Interviewer: A tyrosine stands out on one of the target's helices. What surrounds it?

Designer: Helical faces rich in lysine and tyrosine, beside a partly hydrophobic loop. The target is a phosphoribosyltransferase domain-containing protein from the PVC group. Every structure and binding change here is computed, not measured.

Interviewer: The target sequence is MKIRLKDIWETAVNLLYPPHCLGCESSLHRQVDQYLCGGCRKGITYVQSPRCPRCGAGLGPYSHSPEKGCVYCKTVRLRFDGAFSAVYFQGAVKELIHHFKYRKKEYLAGPLTTLVYKALDIGVPFPENPHWIIPVPLHWRRKVQRGFNQAELLARYIGKYLGVEVLPSNLSRVRDTHSQTSLGTSQREENVRGAFEVRTPARINGKNVLLVDDVLTTGLTASECARVLKGAGARMVYVLTVARSVGPDQEP

The starting nanobody, numbered sequentially, is QVQLQESGGGLVQAGGSLRLSCAASGTISSDDPMGWYRQAPGKEREFVATIYGGGFTDYADSVKGRFTISRDNAKNTVYLQMNSLKPEDTAVYYCAVSVNPGRRIRNRKRYWGQGTQVTVSS

Backbone model:
Amino acid sequence: MKIRLKDIWETAVNLLYPPHCLGCESSLHRQVDQYLCGGCRKGITYVQSPRCPRCGAGLGPYSHSPEKGCVYCKTVRLRFDGAFSAVYFQGAVKELIHHFKYRKKEYLAGPLTTLVYKALDIGVPFPENPHWIIPVPLHWRRKVQRGFNQAELLARYIGKYLGVEVLPSNLSRVRDTHSQTSLGTSQREENVRGAFEVRTPARINGKNVLLVDDVLTTGLTASECARVLKGAGARMVYVLTVARSVGPDQEP
Amino acid sequence: QVQLQESGGGLVQAGGSLRLSCAASGTISSDDPMGWYRQAPGKEREFVATIYGGGFTDYADSVKGRFTISRDNAKNTVYLQMNSLKPEDTAVYYCAVSVNPGRRIRNRKRYWGQGTQVTVSS
């Protein structure tokens, strides 16, 4: 009989410290719940069709697919060719991503990508298949601080699911853009400009790229990644995220 | 070209247990999700459980805590351990796999087994 380290750890934790929901901190039933209680799981809101073809925002059932963007993205110049986000960045999803990003809970990559798999079972919105998956890069200083690139972990899971190879090091973040919480939209556009570089353009020239990140907010980071990738010869750049903001003022 | 064969169904009293098996053959990766669905007489087919690559699982609320899905990747076989069975669990249980032939996300297809009957008597 094989005993997994996860099983031993969970048994020890439940004997001394009962597991708590990562969404609301209520106690979990060990055999029923894994990371979220039933209430928090039911509160996860999937982005519904129809979706904006530019930014992936959920539209009302009577909305037309606007060629020039939707109410959420018409004021932003997005350089990628389409986006898909599985869920809204709120409630339990926001807490799971916070734990994943800032509490070094790398094991949450699987649960988070399962949200993506469930959303993709309804249908894939991208007109062309990607040749590569590229994670949005983290600056090397921040990678040292966190111990990992969260987008890279997500990309590896999604790549296995989709059968698409991951290029984890071809796009790099060459400038560490520190948080400046007072920055407006145009200042944030300038803040990310020039922050990314393609190391080996020949590998992406003429290819479709699926850019992976955890949360899509304004889309400016993904847009700058797309600009750099297209400058290196990428044909189509699509964006895939676990979550998206519910409104224009939401911070990741 | 995927073939699925379920086994392990039968008649059981309420409160009892059954273990369903589904052997998959054909072009299948250990990363392709496999799962179970069920269809009671006069009802639509409903989701029961899925296991994803990396061993992550998902369950319908009606079976959570009573059913456990598992996978033996060496045998391409998925199992459904059903405990504390209720008459409401009576249905034909179908195995399913979602495959991505040719690494094309637009071509992902779901294949179904023929089903195995589970009957839970009062």

Where does it sit?

Designer: Its Pro33 and Arg108 meet that tyrosine, Tyr161. CDR2 lies against the helices, while CDR3 reaches the loop around target Asn129.

Interviewer: D58N/V99E would impair recognition of the target. True?

Designer: True, as predicted, and no reliable pose emerges. Asp58 in CDR2 loses the charge that pairs with target Lys118, while Val99 in CDR3 has no steady contact to lose. Either replacement could be responsible.

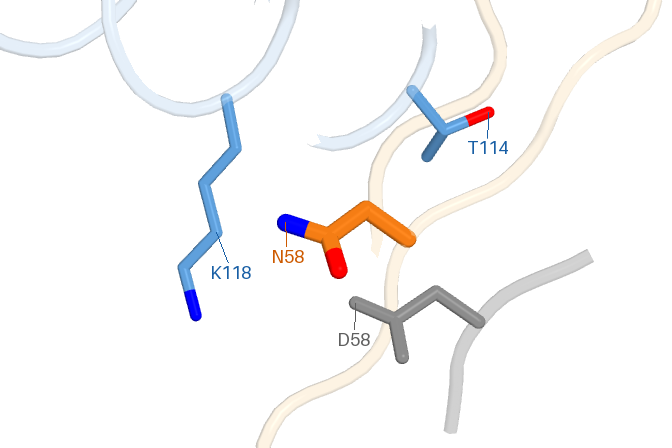
D58N near target Thr114 and Lys118, with the old side chain gray, the new orange and the target's residues blue. Each close-up shows one of several predicted models, with close polar atoms joined by dashes; some don't hold up in repeat predictions, and the text doesn't count them.

Interviewer: Does the S98L/R103G mutant bind less well than the starting design?

Designer: No, it is predicted to bind far better and becomes the current lead. In CDR3, Leu98 rests on target Tyr161, where serine made no steady contact. Position 103 trades packing on target Gly163 for a backbone hydrogen bond to Asn129, while binder Arg106 loses its own. Added hydrophobic contact and glycine's flexibility may both help.

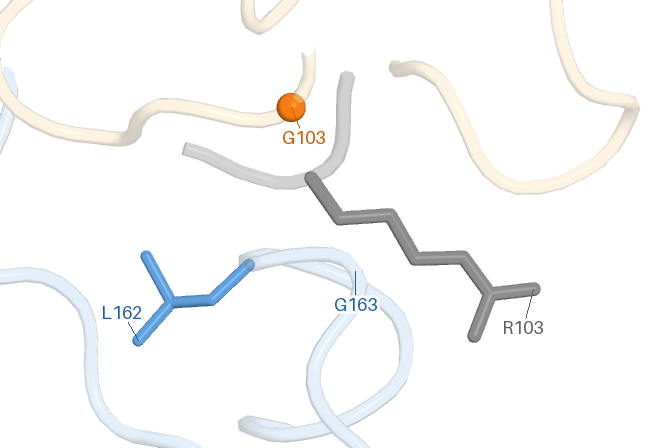
R103G near target Leu162 and Gly163.

Interviewer: Determine whether binding rises after G53S/R108Y.

Designer: No, predicted binding falls sharply, with no dependable pose. Gly53 in CDR2 only grazes target Lys160. Arg108 in CDR3 lies against Tyr161 and hydrogen-bonds to its backbone, a combination a rigid ring may struggle to reproduce.

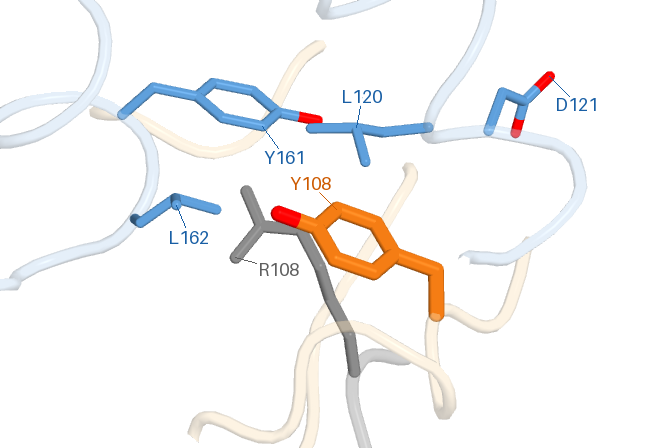
R108Y among target Leu120, Asp121, Tyr161 and Leu162.

Interviewer: Briefly: D31G/L98P and binding?

Designer: Heavily impaired in the model, which cannot place the binder confidently. Glycine removes the CDR1 side chain touching target Lys160. Proline replaces the leucine on Tyr161 and might also distort the base of CDR3.

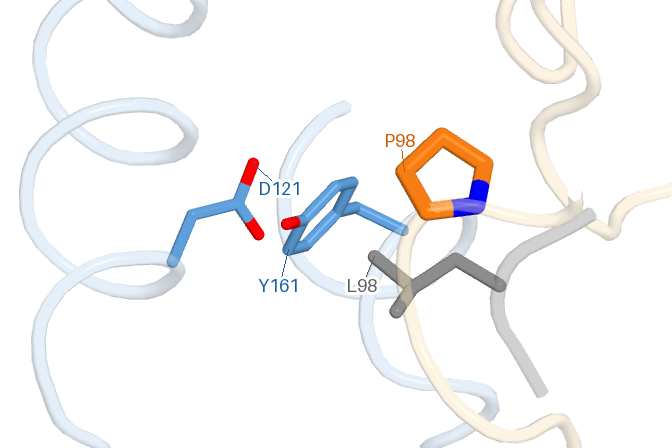
L98P, laid onto the earlier pose, near target Asp121 and Tyr161.

Interviewer: Would swapping the current lead for P33S/G54A/R108G improve our hit?

Designer: No, a large predicted setback, leaving the pose uncertain. Binder Pro33 and Arg108 both touch target Tyr161, whereas Gly54 just brushes Lys160. Stripping two partners from the tyrosine is a plausible cause.

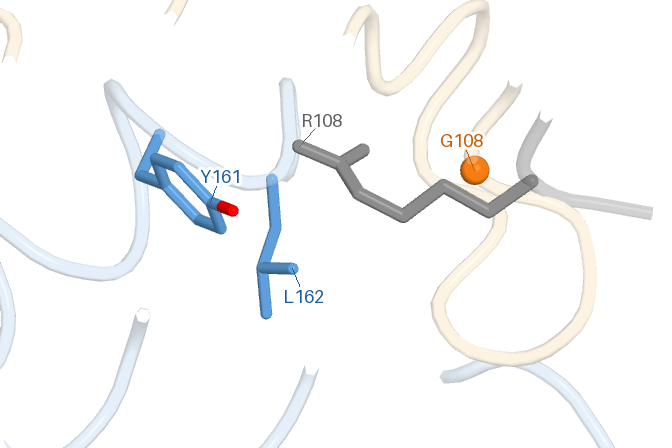
R108G near target Tyr161 and Leu162.

Interviewer: D31N/D58Y/R106S would impair recognition. True?

Designer: True, severely, and the model finds no firm pose. The binder gives up acids beside target Lys160 and Lys118, plus the arginine that hydrogen-bonds to Pro127's backbone. Their shares can't be separated.

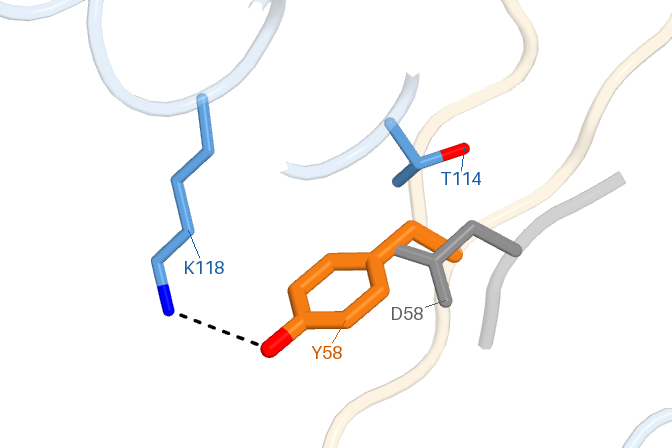
D58Y near target Thr114 and Lys118.

Interviewer: Does Y52Q/F56D/R110Y bind less well than the current lead?

Designer: Yes, far less well by prediction, with no trustworthy pose. In CDR2, Tyr52 contacts target Tyr117 and Tyr161, and Phe56 covers Gly110, Pro111 and Thr114. Polar replacements probably suit those surfaces poorly, and CDR3 also loses Arg110's salt bridge to target Asp121.

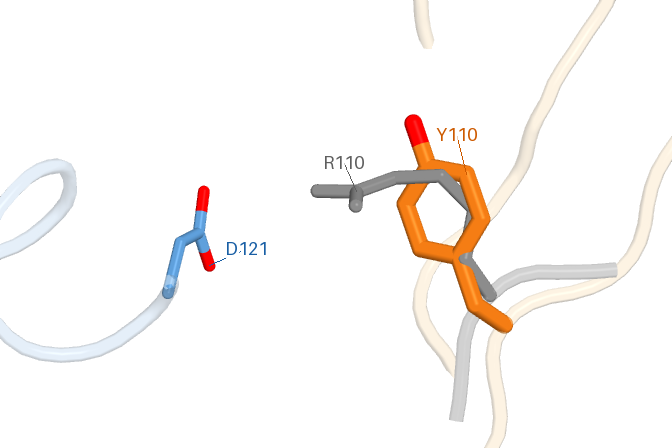
R110Y, laid onto the earlier pose, near target Asp121.

Interviewer: Determine whether binding rises after G102N/R106P/N107D.

Designer: Yes, predicted binding rises, making this the current lead. Pro106 exchanges arginine's hydrogen bond for packing against target Pro127 and Glu128, perhaps stiffening CDR3. Positions 102 and 107 make no steady contact before or after. Elsewhere, binder Asp31 gains a salt bridge to Lys160, though Ile105 leaves target Pro130. No single replacement can take the credit.

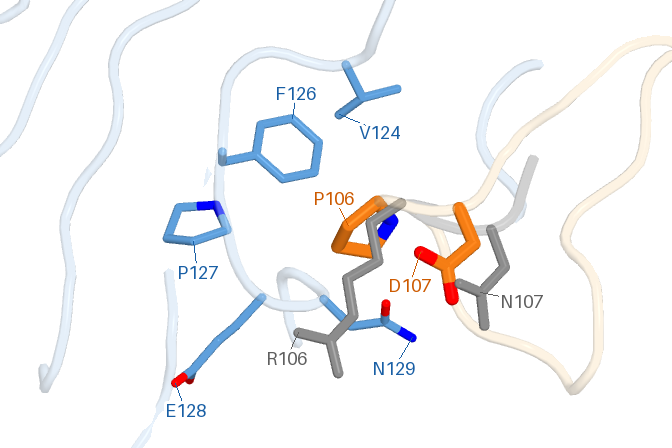
R106P/N107D beside target Val124, Phe126, Pro127, Glu128 and Asn129.

Interviewer: Briefly: F56L and binding?

Designer: A predicted improvement, so it joins the current lead. Phenylalanine was touching target Gly110 and Pro111; leucine keeps Gly110 and reaches Thr114 and Tyr157, while binder Asp58 lets go of Thr114. A smaller, branched hydrophobe seems to fit better between these helices.

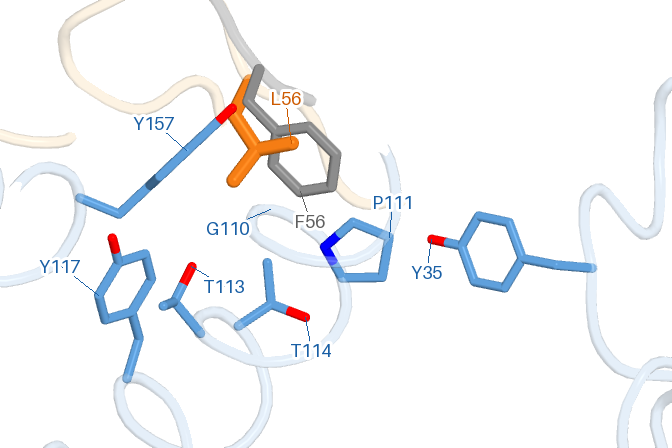
F56L near target Gly110, Pro111, Thr114 and Tyr157.

Interviewer: Would swapping the current lead for G53L improve our hit?

Designer: No, the model shows a major setback. Leucine presses on target Lys160, which glycine hardly reached, but binder Leu56 loses Thr114 and Leu98 moves from Tyr161 to Asp121. The bulk apparently displaces better contacts.

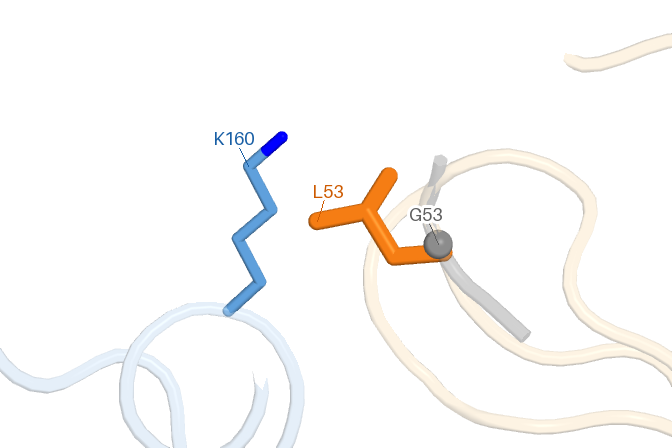
G53L beside target Lys160.

Interviewer: L56H/P106F would impair recognition. True?

Designer: True, predicted recognition suffers badly, and the pose changes. Phe106 settles among hydrophobic target residues, including Leu120, Val124, Phe126 and Leu162. Position 56 abandons Gly110, Thr114 and Tyr157 for Glu165. An attractive local fit need not make a better interface.

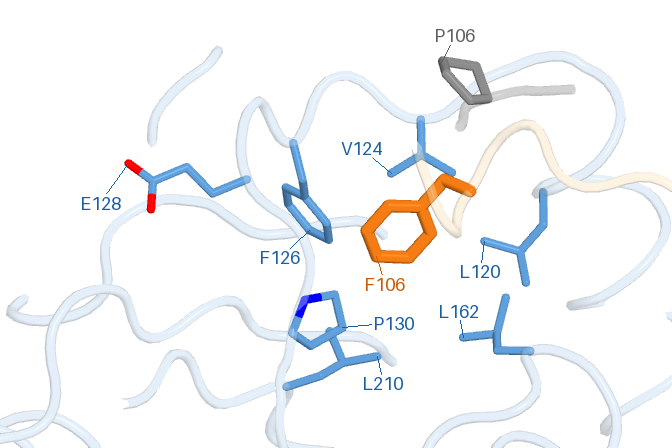
P106F, with the old binder laid onto the new pose, among target Leu120, Val124, Phe126, Pro130 and Leu162.

Interviewer: Does Y52V bind less well than the current lead?

Designer: Yes, much less well in the model, and no convincing pose remains. Binder Tyr52 spans target Tyr117 and Tyr161. Valine is probably too short to do so, and hydrophobicity alone seems insufficient.

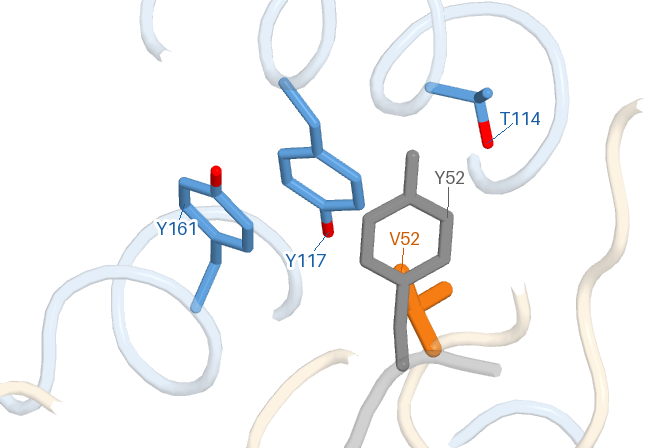
Y52V near target Thr114, Tyr117 and Tyr161.

Interviewer: Determine whether binding rises after D31T/I105F.

Designer: No, computed binding drops steeply and the pose is unresolved. Threonine cannot keep the salt bridge to target Lys160. Binder Ile105 nestles against Val124, Phe126 and Asn129, with a backbone hydrogen bond to Asn129, and a ring might crowd that spot.

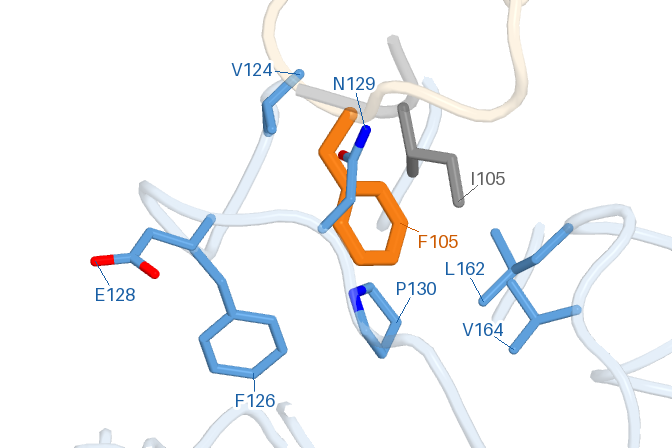
I105F near target Val124, Phe126, Asn129 and Pro130.

Interviewer: Briefly: D31T/P33L and binding?

Designer: Greatly impaired, by prediction, with no settled pose. The Lys160 pairing goes again, and leucine replaces the compact CDR1 proline against target Tyr161. D31T is shared with the previous mutant but never isolated.

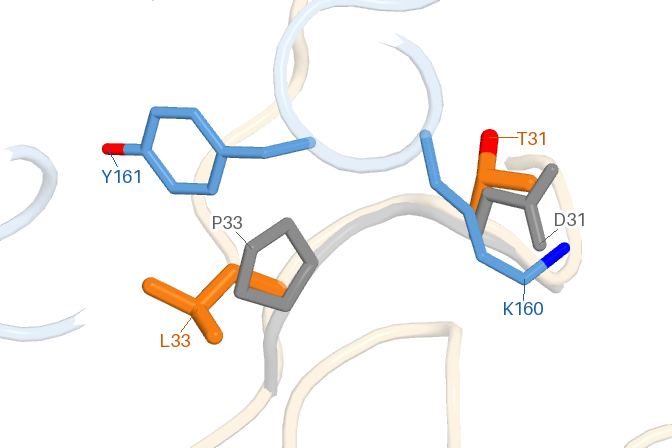
D31T/P33L, laid onto the earlier pose, near target Lys160 and Tyr161.

Interviewer: Would swapping the current lead for P106A improve our hit?

Designer: No, a large setback is expected. Alanine gains a backbone hydrogen bond to target Asn129, and binder Ile105 regains Pro130, but the packing on Pro127 and Glu128 disappears. This lone replacement suggests that proline's shape or rigidity matters more.

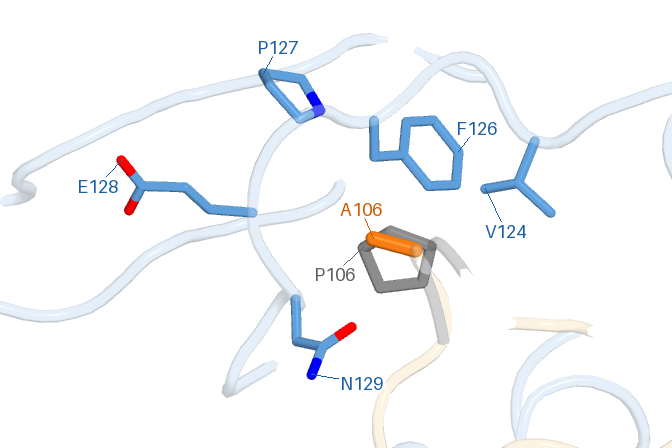
P106A beside target Phe126, Pro127, Glu128 and Asn129.

Interviewer: D31N/R104T/P106V would impair recognition. True?

Designer: True, predicted recognition declines. Asn31 still touches target Lys160 but has no salt bridge, and position 104 remains marginal. Val106 meets Phe126 and Glu128 and hydrogen-bonds through its backbone to Asn129, as binder Gly103 loses that bond. Binder Tyr52 gains a hydrogen bond to Asp121, but Leu98 comes off Tyr161 and Leu56 off Thr114, which may outweigh the gains.

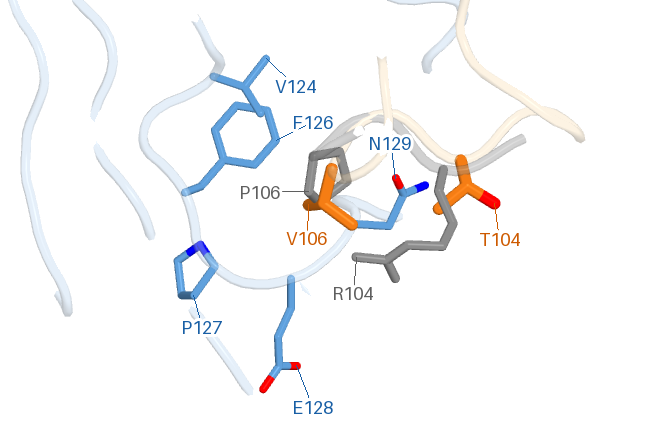
R104T/P106V beside target Phe126, Pro127, Glu128 and Asn129.

Interviewer: Does R110N bind less well than the current lead?

Designer: Yes, far less well as modelled, with no credible pose. Asparagine lacks the charge and reach of Arg110, so losing the salt bridge to target Asp121 is the likely cause.

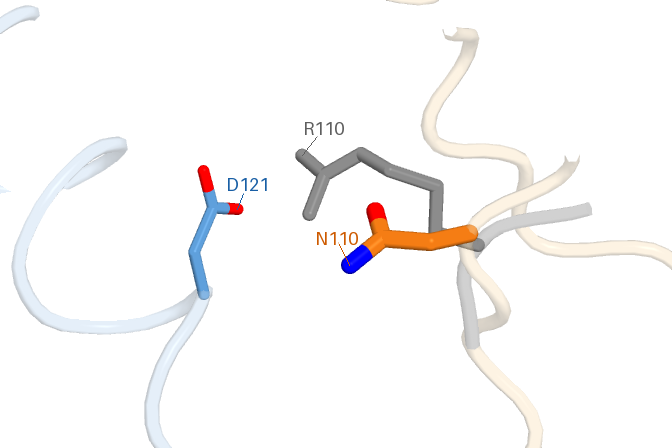
R110N near target Asp121.

Interviewer: Which design comes out best overall?

Designer: The one carrying F56L/S98L/G102N/R103G/R106P/N107D, predicted to bind far better than the start, with a confidently modelled interface.

Its sequence is QVQLQESGGGLVQAGGSLRLSCAASGTISSDDPMGWYRQAPGKEREFVATIYGGGLTDYADSVKGRFTISRDNAKNTVYLQMNSLKPEDTAVYYCAVLVNPNGRIPDRKRYWGQGTQVTVSS

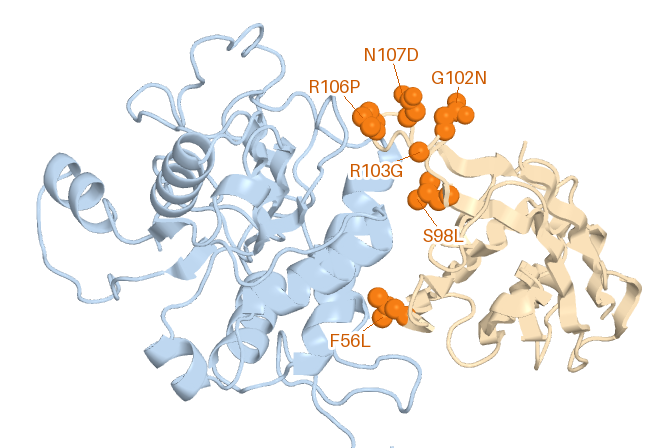
The final complex, with the target pale blue, the binder pale orange and side chains that differ from the start as orange spheres.

Interviewer: What does this target want from a binder?

Designer: The predictions favor surrounding target Tyr161 with binder Pro33, Tyr52, Leu98 and Arg108, and placing leucine at 56 between the helices. They favor complementary charges: Asp31, Asp58 and framework Asp61 opposite target Lys160, Lys118 and Arg41, and Arg110 opposite Asp121. Along the target's loop, they favor backbone hydrogen bonds from Gly103 and Ile105 to Asn129, with Pro106 packed alongside.

The clearest evidence, from single replacements, supports Gly53, Tyr52, Leu56, Pro106 and Arg110; the rest comes from contacts and combined changes. Avoid bulk at 53, a short side chain at 52, losing the proline at 106 or neutralizing 110, and distrust a new contact that displaces established ones.